# Nanobody substitutions at the interface with a bacterial CYTH domain-containing protein

The target was a CYTH domain-containing protein from Bacteria.

Target sequence: MATNHEIEFKQMITASIYNKLQEKYFKDSVLFKQVNYYIDTPDFKLKEHRSALRIRVKDNQYEMTLKTPAKVGLLEYNYIVDIKPEMNLIISNDNLPDDIRQIIVEQFGVKDTTLSILGALTTYRQETKYKGDLLVLDKSEYFDTTDYELEFEVKDYNQGLQKFQSLLNELNLEHHQPLNKVQRFFKKKETLSNNIN

Starting nanobody (numbered sequentially along the chain): EVKLVESGGGLVQPGGSLRLSCAASGSDFTLSLMGWYRQTPGKQRDLVADIFSNGYTNYGDSVKGRFTISRDNTKNTVYLQMNSLKPEDTAVYYCYGLDFFGDEYWGQGTQVTVSS

Predicted complex (target, then binder):
Amino acid sequence: MATNHEIEFKQMITASIYNKLQEKYFKDSVLFKQVNYYIDTPDFKLKEHRSALRIRVKDNQYEMTLKTPAKVGLLEYNYIVDIKPEMNLIISNDNLPDDIRQIIVEQFGVKDTTLSILGALTTYRQETKYKGDLLVLDKSEYFDTTDYELEFEVKDYNQGLQKFQSLLNELNLEHHQPLNKVQRFFKKKETLSNNIN
Amino acid sequence: EVKLVESGGGLVQPGGSLRLSCAASGSDFTLSLMGWYRQTPGKQRDLVADIFSNGYTNYGDSVKGRFTISRDNTKNTVYLQMNSLKPEDTAVYYCYGLDFFGDEYWGQGTQVTVSS
């Protein structure tokens, strides 16, 4: 199933501010863990086609998502799969959902037995309502990196921005929209690939 | 291949205005971030302004209140309106783009000179 993106604001925060927010706004919120396993070929054929494939592990379910380009934003193809992701797993093209397989094989030319797990992005997430919209607190771990992020998902851009800026002012933060988690993951992957001892 | 093509640079007097534009040619997708950096001889490139595809903007401290960035996502084009220009704004201005994966794209640069 393909969807367009939603309105959200993001702010990178420190561990200290993360702990403060967790206590003040998320004290009674359920903390849940999700792990995104990103999949590509050794020569990054999916990335070459501006596409990302992942399996998300949450609540003992495996959700495969393919993101592909659109004129505005991205298209998403989401399926529950029986593929349990683990490091070094090779993913057979025959085990992919039909429309994901058709895109990867026919449009991208990806040979069978070349898709594998690149790495994992682990997110510890809490959610709450803030002034009628969804406030999200994330701790993310990928490779040797840990970072912290506050997100605000809103229905109206201008009202949402005002609400989010009011919260950041309380925290003595100036709003700076960061790179998204996928961008941070792949930039870190590239940095690690370019390091030479 | 995505290529960033700048226009609008030139010579202007202090206090004047200039408008830069940059189009991403060869792209059939929206860049997640577009913007402008500038460089003076012997220094690193500094952020002037950038703008995400959702319209959120960041500005360097020295240009806040004087410069305005905007974009047209359907044309993959970014604009920089530069008002109240100062001699210190003299630099080569580079168009910058970032895709969904964090891959960076740079223009060839356009000279802006603020001089009487």
């Amino acid at each position: 199933m393909a969807t367009n993106h939603e309105i959200e604001f993001k702010q990178m925060i420190t561990a200290s501010i993360y702990n403060k927010l967790q206590e003040k706004y998320f004290k009674d919120s359920v903390l849940f863990k999700q792990v995104n396993y990103y999949i590509d070929t050794p020569d990054f054929k999916l990335k070459e086609h501006r596409s990302a494939l992942r399996i998300r592990v949450k609540d003992n379910q495996y959700e495969m998502t393919l993101k592909t380009p659109a004129k505005v934003g991205l298209l998403e193809y989401n399926y529950i799969v029986d593929i349990k992701p683990e490091m070094n797993l090779i993913i057979s093209n025959d085990n992919l959902p039909d429309d994901i397989r058709q895109i990867i094989v026919e449009q991208f030319g990806v040979k069978d037995t070349t898709l594998s797990i690149l790495g994992a992005l682990t997110t510890y997430r809490q959610e709450t309502k803030y002034k009628g919209d969804l406030l999200v607190l994330d701790k993310s771990e990928y490779f040797d990196t840990t970072d912290y992020e506050l997100e605000f998902e809103v229905k109206d851009y201008n009202q949402g921005l005002q609400k989010f800026q009011s919260l950041l002012n309380e925290l003595n933060l100036e709003h700076h929209q960061p790179l998204n988690k996928v961008q941070r993951f792949f930039k870190k992957k590239e940095t690690l690939s370019n390091n030479i001892n | 291949e995505v290529k960033l093509v700048e226009s609008g640079g030139g010579l202007v007097q202090p206090g004047g205005s200039l408008r830069l534009s940059c189009a991403a040619s060869g792209s059939d997708f929206t860049l997640s971030l577009m913007g402008w950096y500038r460089q003076t001889p012997g220094k690193q490139r500094d952020l002037v302004a950038d703008i995400f595809s959702n319209g959120y903007t960041n500005y360097g401290d020295s240009v806040k209140g004087r410069f305005t960035i905007s974009r047209d996502n359907t044309k993959n084009t970014v604009y920089l309106q530069m008002n109240s220009l100062k001699p210190e704004d003299t630099a080569v201005y580079y168009c910058y783009g970032l895709d969904f994966f964090g891959d960076e794209y740079w223009g060839q640069g356009t000279q802006v000179t603020v001089s009487s």

All structures and effects on binding described here were computed, and none was measured.

## CDR3 and CDR1 at the target's helices

The first mutant carried tyrosine in place of Leu98 and tryptophan in place of Phe101, both in the nanobody's CDR3. Leu98 had rested against target Leu179, and Phe101 against target Lys47, Arg50, Ser51, Ala52 and Phe186. The modelled interaction got weaker than in the starting design, which remained the reference. No reliable binding geometry emerged. The larger side chains may have crowded the interface, but their effects could not be separated.

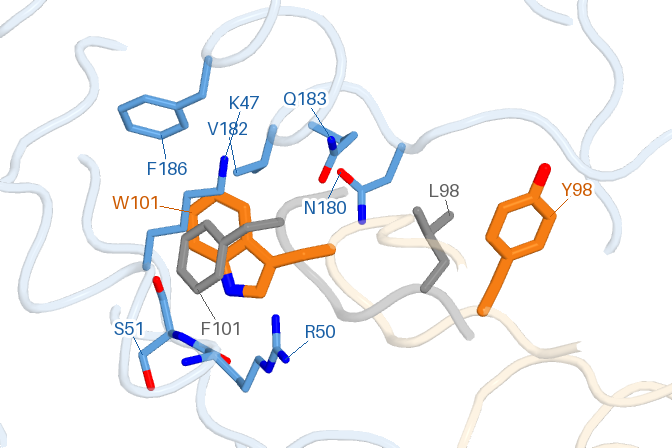
Tyrosine in place of Leu98 and tryptophan in place of Phe101 near target Lys47, Arg50, Gln183 and Phe186, with old side chains gray, new ones orange and target residues blue. Dashes in these pictures mark polar contacts in a single prediction; the text counts only contacts that most of the models share.

In CDR1, arginine was put in place of Ser32, which hydrogen-bonded to target Gln183. The substitution was predicted to be deleterious, and the nanobody could not be placed with certainty. Arginine may have been too long for a partner that serine already reached.

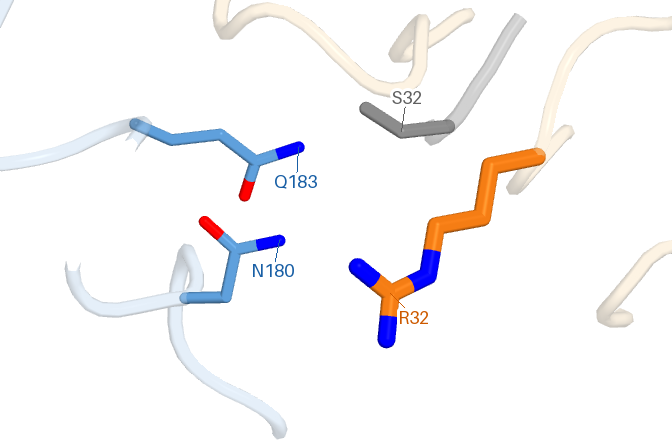
Arginine in place of Ser32, with target Asn180 and Gln183.

Tyrosine in place of Gly102 added a ring where CDR3 had only grazed target Gln183 and Lys187. Predicted affinity fell. The model was too uncertain to assign contacts, but there was plausibly little room beside this target helix.

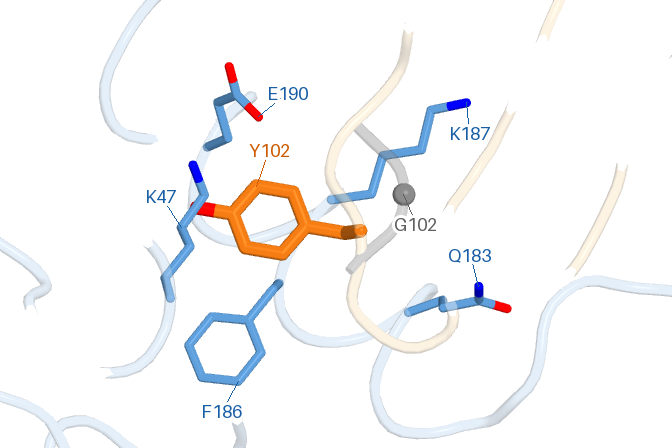
Tyrosine in place of Gly102, near target Gln183, Phe186 and Lys187.

Tyrosine in place of Phe101 added just a hydroxyl to the ring lying among target Lys47, Arg50, Ser51, Ala52 and Phe186. This was predicted to destabilize the complex, and the binding mode again became uncertain. The site may have fitted phenylalanine too closely to accept an extra polar group.

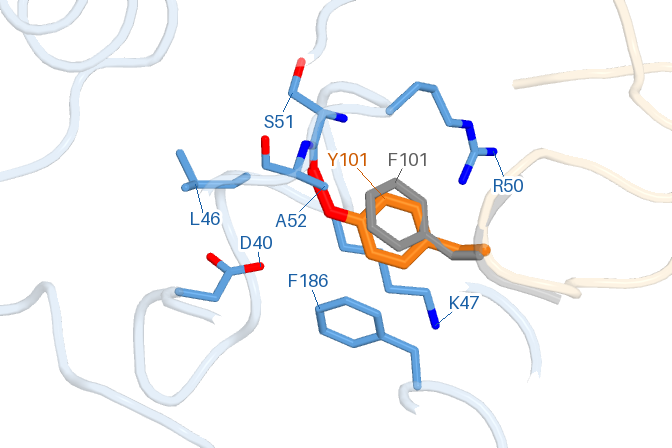
Tyrosine in place of Phe101, with target Lys47, Arg50, Ser51, Ala52 and Phe186.

The next mutant combined isoleucine in place of Ser32, the partner of target Gln183, with phenylalanine in place of Tyr56, a CDR2 residue touching target Phe9 and Gln177. The modelled interaction weakened, and no dependable structure was obtained. Isoleucine cannot form a side-chain hydrogen bond to Gln183, although removing the tyrosine hydroxyl could also have contributed.

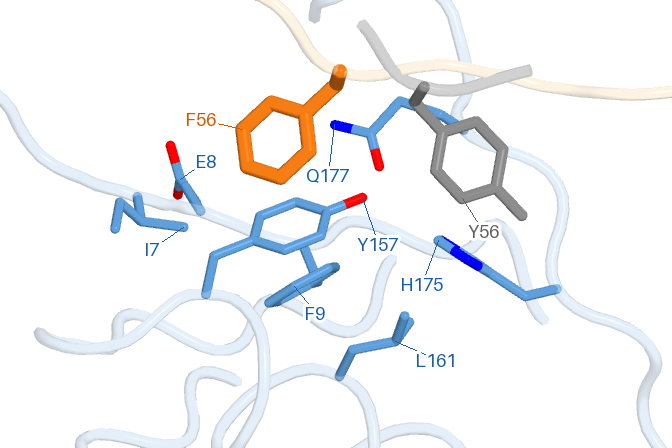
Phenylalanine in place of Tyr56, near target Phe9, Tyr157 and Gln177.

Aspartate in place of Ser32 set a negative charge at the hydrogen bond to target Gln183. The substitution was predicted to be beneficial, and this mutant became the reference. Asp32 kept the bond. A short carboxylate probably accepted it from the glutamine amide better than serine did, without arginine's bulk.

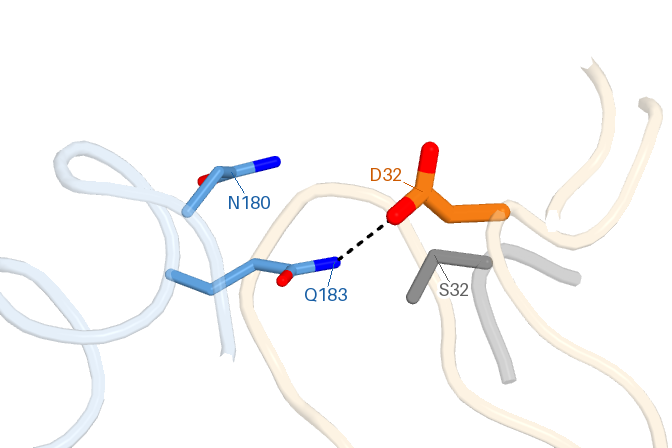
Aspartate in place of Ser32, with target Asn180 and Gln183.

Nanobody Asp103 formed a salt bridge with target Lys47 but also lay near the like-charged target Glu190. Phenylalanine in place of Asp103 was predicted to be neutral and was not kept. The ring leaned on Lys47, while nanobody Phe101 lost contact with that residue. Elsewhere, hydrogen bonds formed with target His175 and Asn180, and one with Lys71 disappeared. New packing and relief of the repulsion may have offset the missing salt bridge.

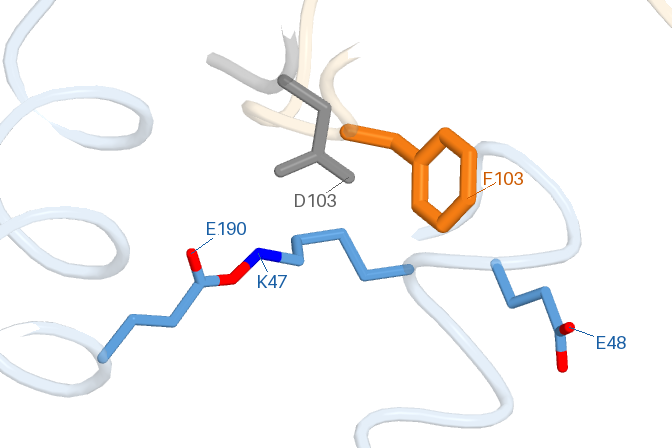
Phenylalanine in place of Asp103, with target Lys47, Glu48 and Glu190.

## CDR2 and CDR1 beside the target's strand and loops

In the Asp32 reference, nanobody Tyr56 only brushed target Gln177. With proline in place of Tyr56, predicted affinity rose sharply, and the mutant became the new reference. Pro56 nestled against target Phe9 and Gln177. Nanobody Asn58 gained contact with target His176, and salt bridges formed from nanobody Lys64 and Glu104 to target Glu174 and Lys187, respectively. The compact, rigid ring probably let CDR2 settle closer to the target.

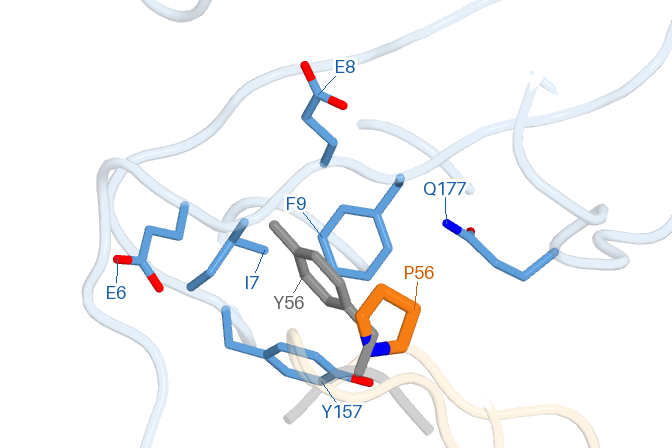
Proline in place of Tyr56, near target Phe9, Tyr157 and Gln177.

Isoleucine was then tested in place of Thr30, a CDR1 residue hydrogen-bonded to the backbone of target Lys71. Predicted affinity was essentially unchanged, so threonine stayed. Ile30 made no persistent contact with the target, suggesting that the hydrogen bond had contributed little.

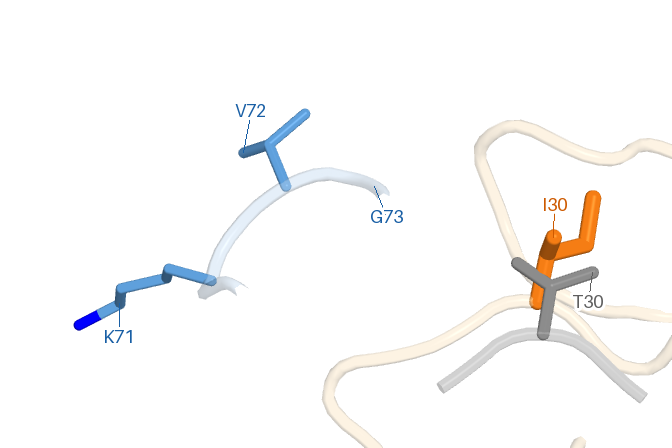
Isoleucine in place of Thr30, beside target Lys71, Val72 and Gly73.

## CDR3 near target Leu179, Val182 and Gln183

One mutant paired valine in place of Leu98 with aspartate in place of Phe100. Leu98 had touched target Leu179 and Gln183, and Phe100 had touched target Leu74 and Val182. The pair was predicted to stabilize the complex, and both substitutions entered the reference. Val98 still met Leu179, whereas Asp100 only skirted target Arg50, Val182 and Gln183. Nanobody Asp99 gained packing against Arg50, although the hydrogen bonds from nanobody Thr30 and Tyr105 were lost. Smaller side chains may have let the loop seat better, but neither substitution could be credited alone.

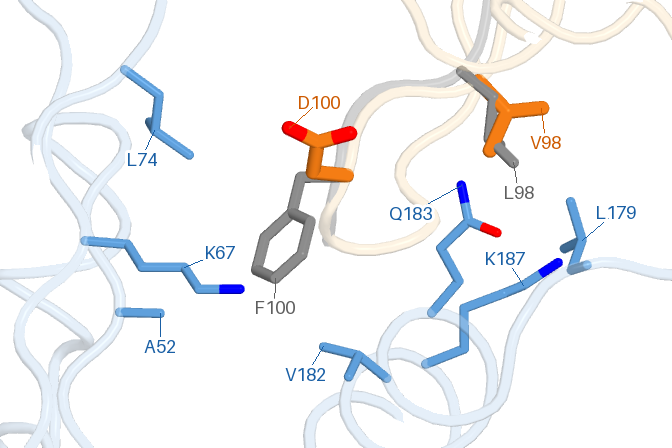
Valine in place of Leu98 and aspartate in place of Phe100, near target Leu74, Leu179, Val182 and Gln183.

Alanine in place of Gly102 added a methyl group at the glancing contact with target Gln183 and Lys187. The modelled interaction stayed about as strong, and glycine was retained. Ala102 lay against both residues, but the salt bridge from nanobody Glu104 to Lys187 was lost. A methyl apparently fitted where tyrosine had not, with no net gain.

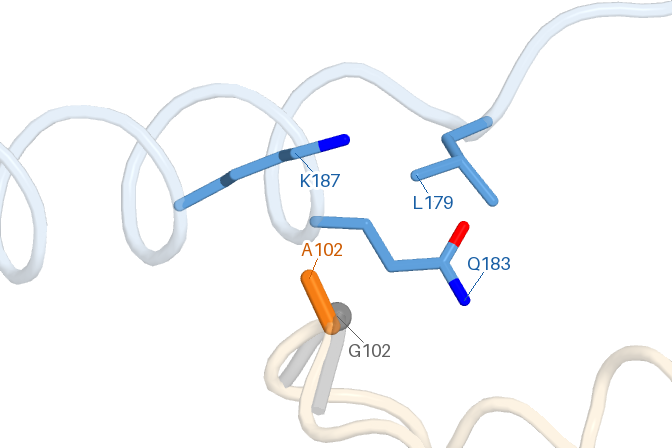
Alanine in place of Gly102, with target Leu179, Gln183 and Lys187.

Tyrosine in place of Asp100 returned a ring to a position that now had little contact with target Arg50, Val182 and Gln183. The change was predicted to be neutral and was not carried forward. Tyr100 reached target Ala52, Lys67, Leu74 and Val182, and nanobody Tyr105 regained its hydrogen bond to Arg50. However, nanobody Val98 and Asp99 lost their packing against Leu179 and Arg50, respectively. The gains and losses seemed to cancel, so neither a small nor a charged residue appeared essential here.

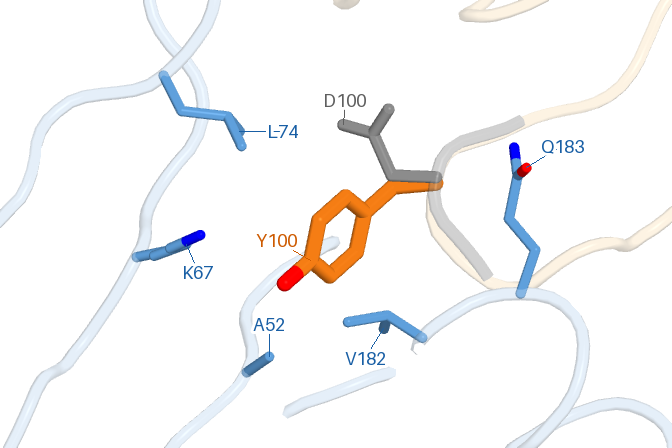
Tyrosine in place of Asp100, with target Ala52, Lys67, Leu74 and Val182.

## Contacts near target Phe9, Lys47 and Lys187

Another mutant carried leucine in place of Pro56, which sat against target Phe9 and Gln177, and leucine in place of Glu104, the salt-bridge partner of target Lys187. Predicted affinity fell, and the reference stood. Leu56 kept both contacts and added target Tyr157, but the backbone hydrogen bond from nanobody Gly55 to Tyr157 disappeared. Leu104 scarcely reached Lys187. Either a change in the shape of CDR2 or the lost charge pair could have been responsible.

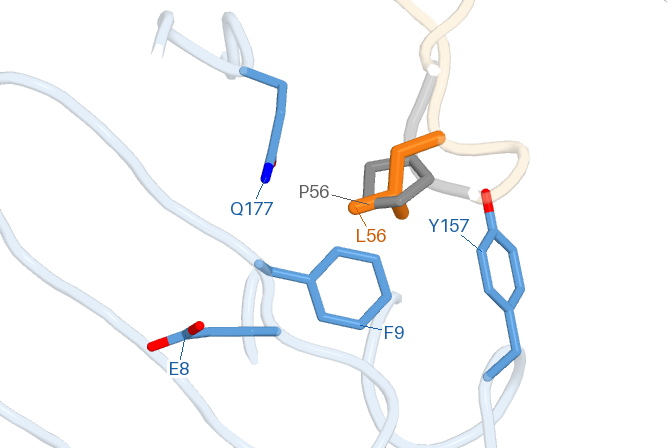
Leucine in place of Pro56, with target Phe9, Tyr157 and Gln177.

Tryptophan was placed at Asp103, which paired with target Lys47 near Glu190. The substitution was predicted to be deleterious and was dropped. Trp103 rested on Lys47, and hydrogen bonds formed with target Glu6 and Arg50. However, nanobody Phe101 lost contact with both Lys47 and Phe186, and Val98 with Leu179. Phenylalanine at position 103 had spared the Phe186 contact in an earlier reference, so the larger indole probably disturbed Phe101 more.

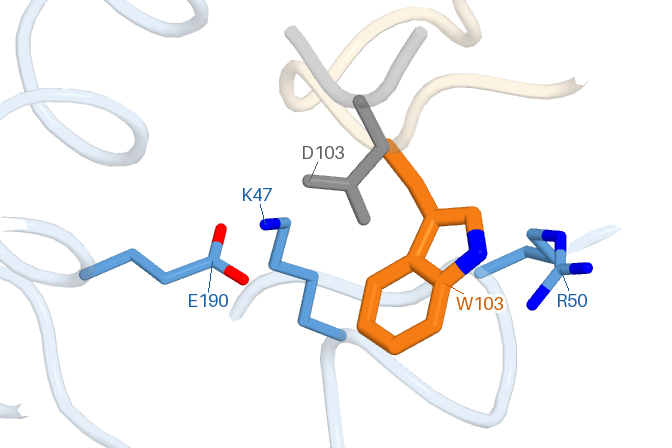
Tryptophan in place of Asp103, with target Lys47, Arg50 and Glu190.

Aspartate in place of Gly102 introduced a charge where the loop lightly touched target Gln183 and Lys187. The modelled interaction got much weaker, and the substitution was not kept. Asp102 pressed against both residues without forming a salt bridge to Lys187. The Asp99 salt bridge to target Arg50 and the Val98 contact with target Leu179 were both lost. Another carboxylate in a cramped, already acidic loop may have forced CDR3 out of position.

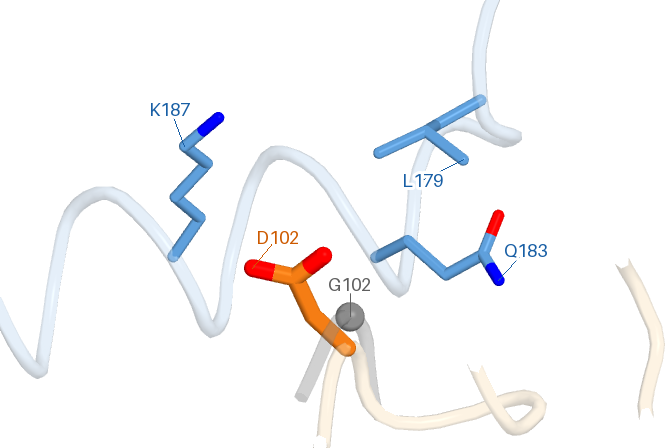
Aspartate in place of Gly102, with target Leu179, Gln183 and Lys187.

## The resulting interface

The best design carried Asp32, Pro56, Val98 and Asp100. Its predicted affinity was far above that of the starting nanobody, and its interface was modelled with confidence.

Final sequence: EVKLVESGGGLVQPGGSLRLSCAASGSDFTLDLMGWYRQTPGKQRDLVADIFSNGPTNYGDSVKGRFTISRDNTKNTVYLQMNSLKPEDTAVYYCYGVDDFGDEYWGQGTQVTVSS

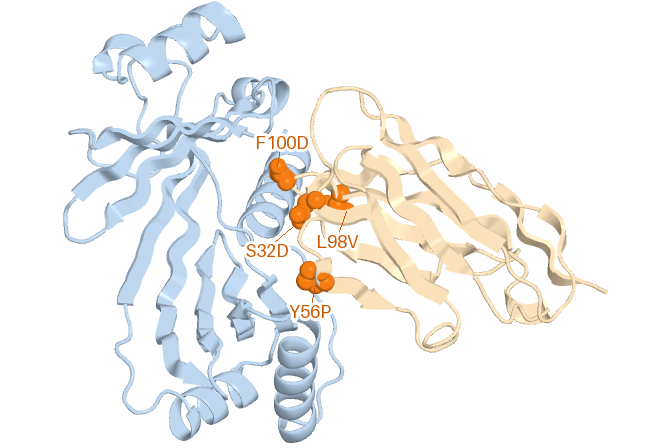
The whole final complex, with the target pale blue, the nanobody pale orange and the side chains that differ from the start shown as orange spheres.

The predictions favored a CDR3 anchored by Phe101, an unmodified phenyl ring among target Lys47, Arg50, Ser51, Ala52 and Phe186. Around it, nanobody Asp99, Asp103 and Glu104 paired with target Arg50, Lys47 and Lys187, respectively, although the latter two salt bridges could each be lost without a net predicted cost. Target Gln183 was best matched by a short hydrogen-bond acceptor, Asp32. Target Leu179 suited a small aliphatic residue at position 98, though valine was introduced only together with Asp100. In CDR2, proline at position 56 against target Phe9 and Gln177 gave the largest predicted gain, with nanobody Phe52, Gly55 and Asn58 making neighboring contacts.

Nanobody positions 30 and 100 tolerated the alternatives tried, and position 102 accepted only glycine or alanine among those tested. The predictions argued against arginine at 32, enlarging the ring at 101, tyrosine or especially aspartate at 102, and tryptophan at 103. Added bulk in CDR3 brought no predicted gain, even when it created new contacts.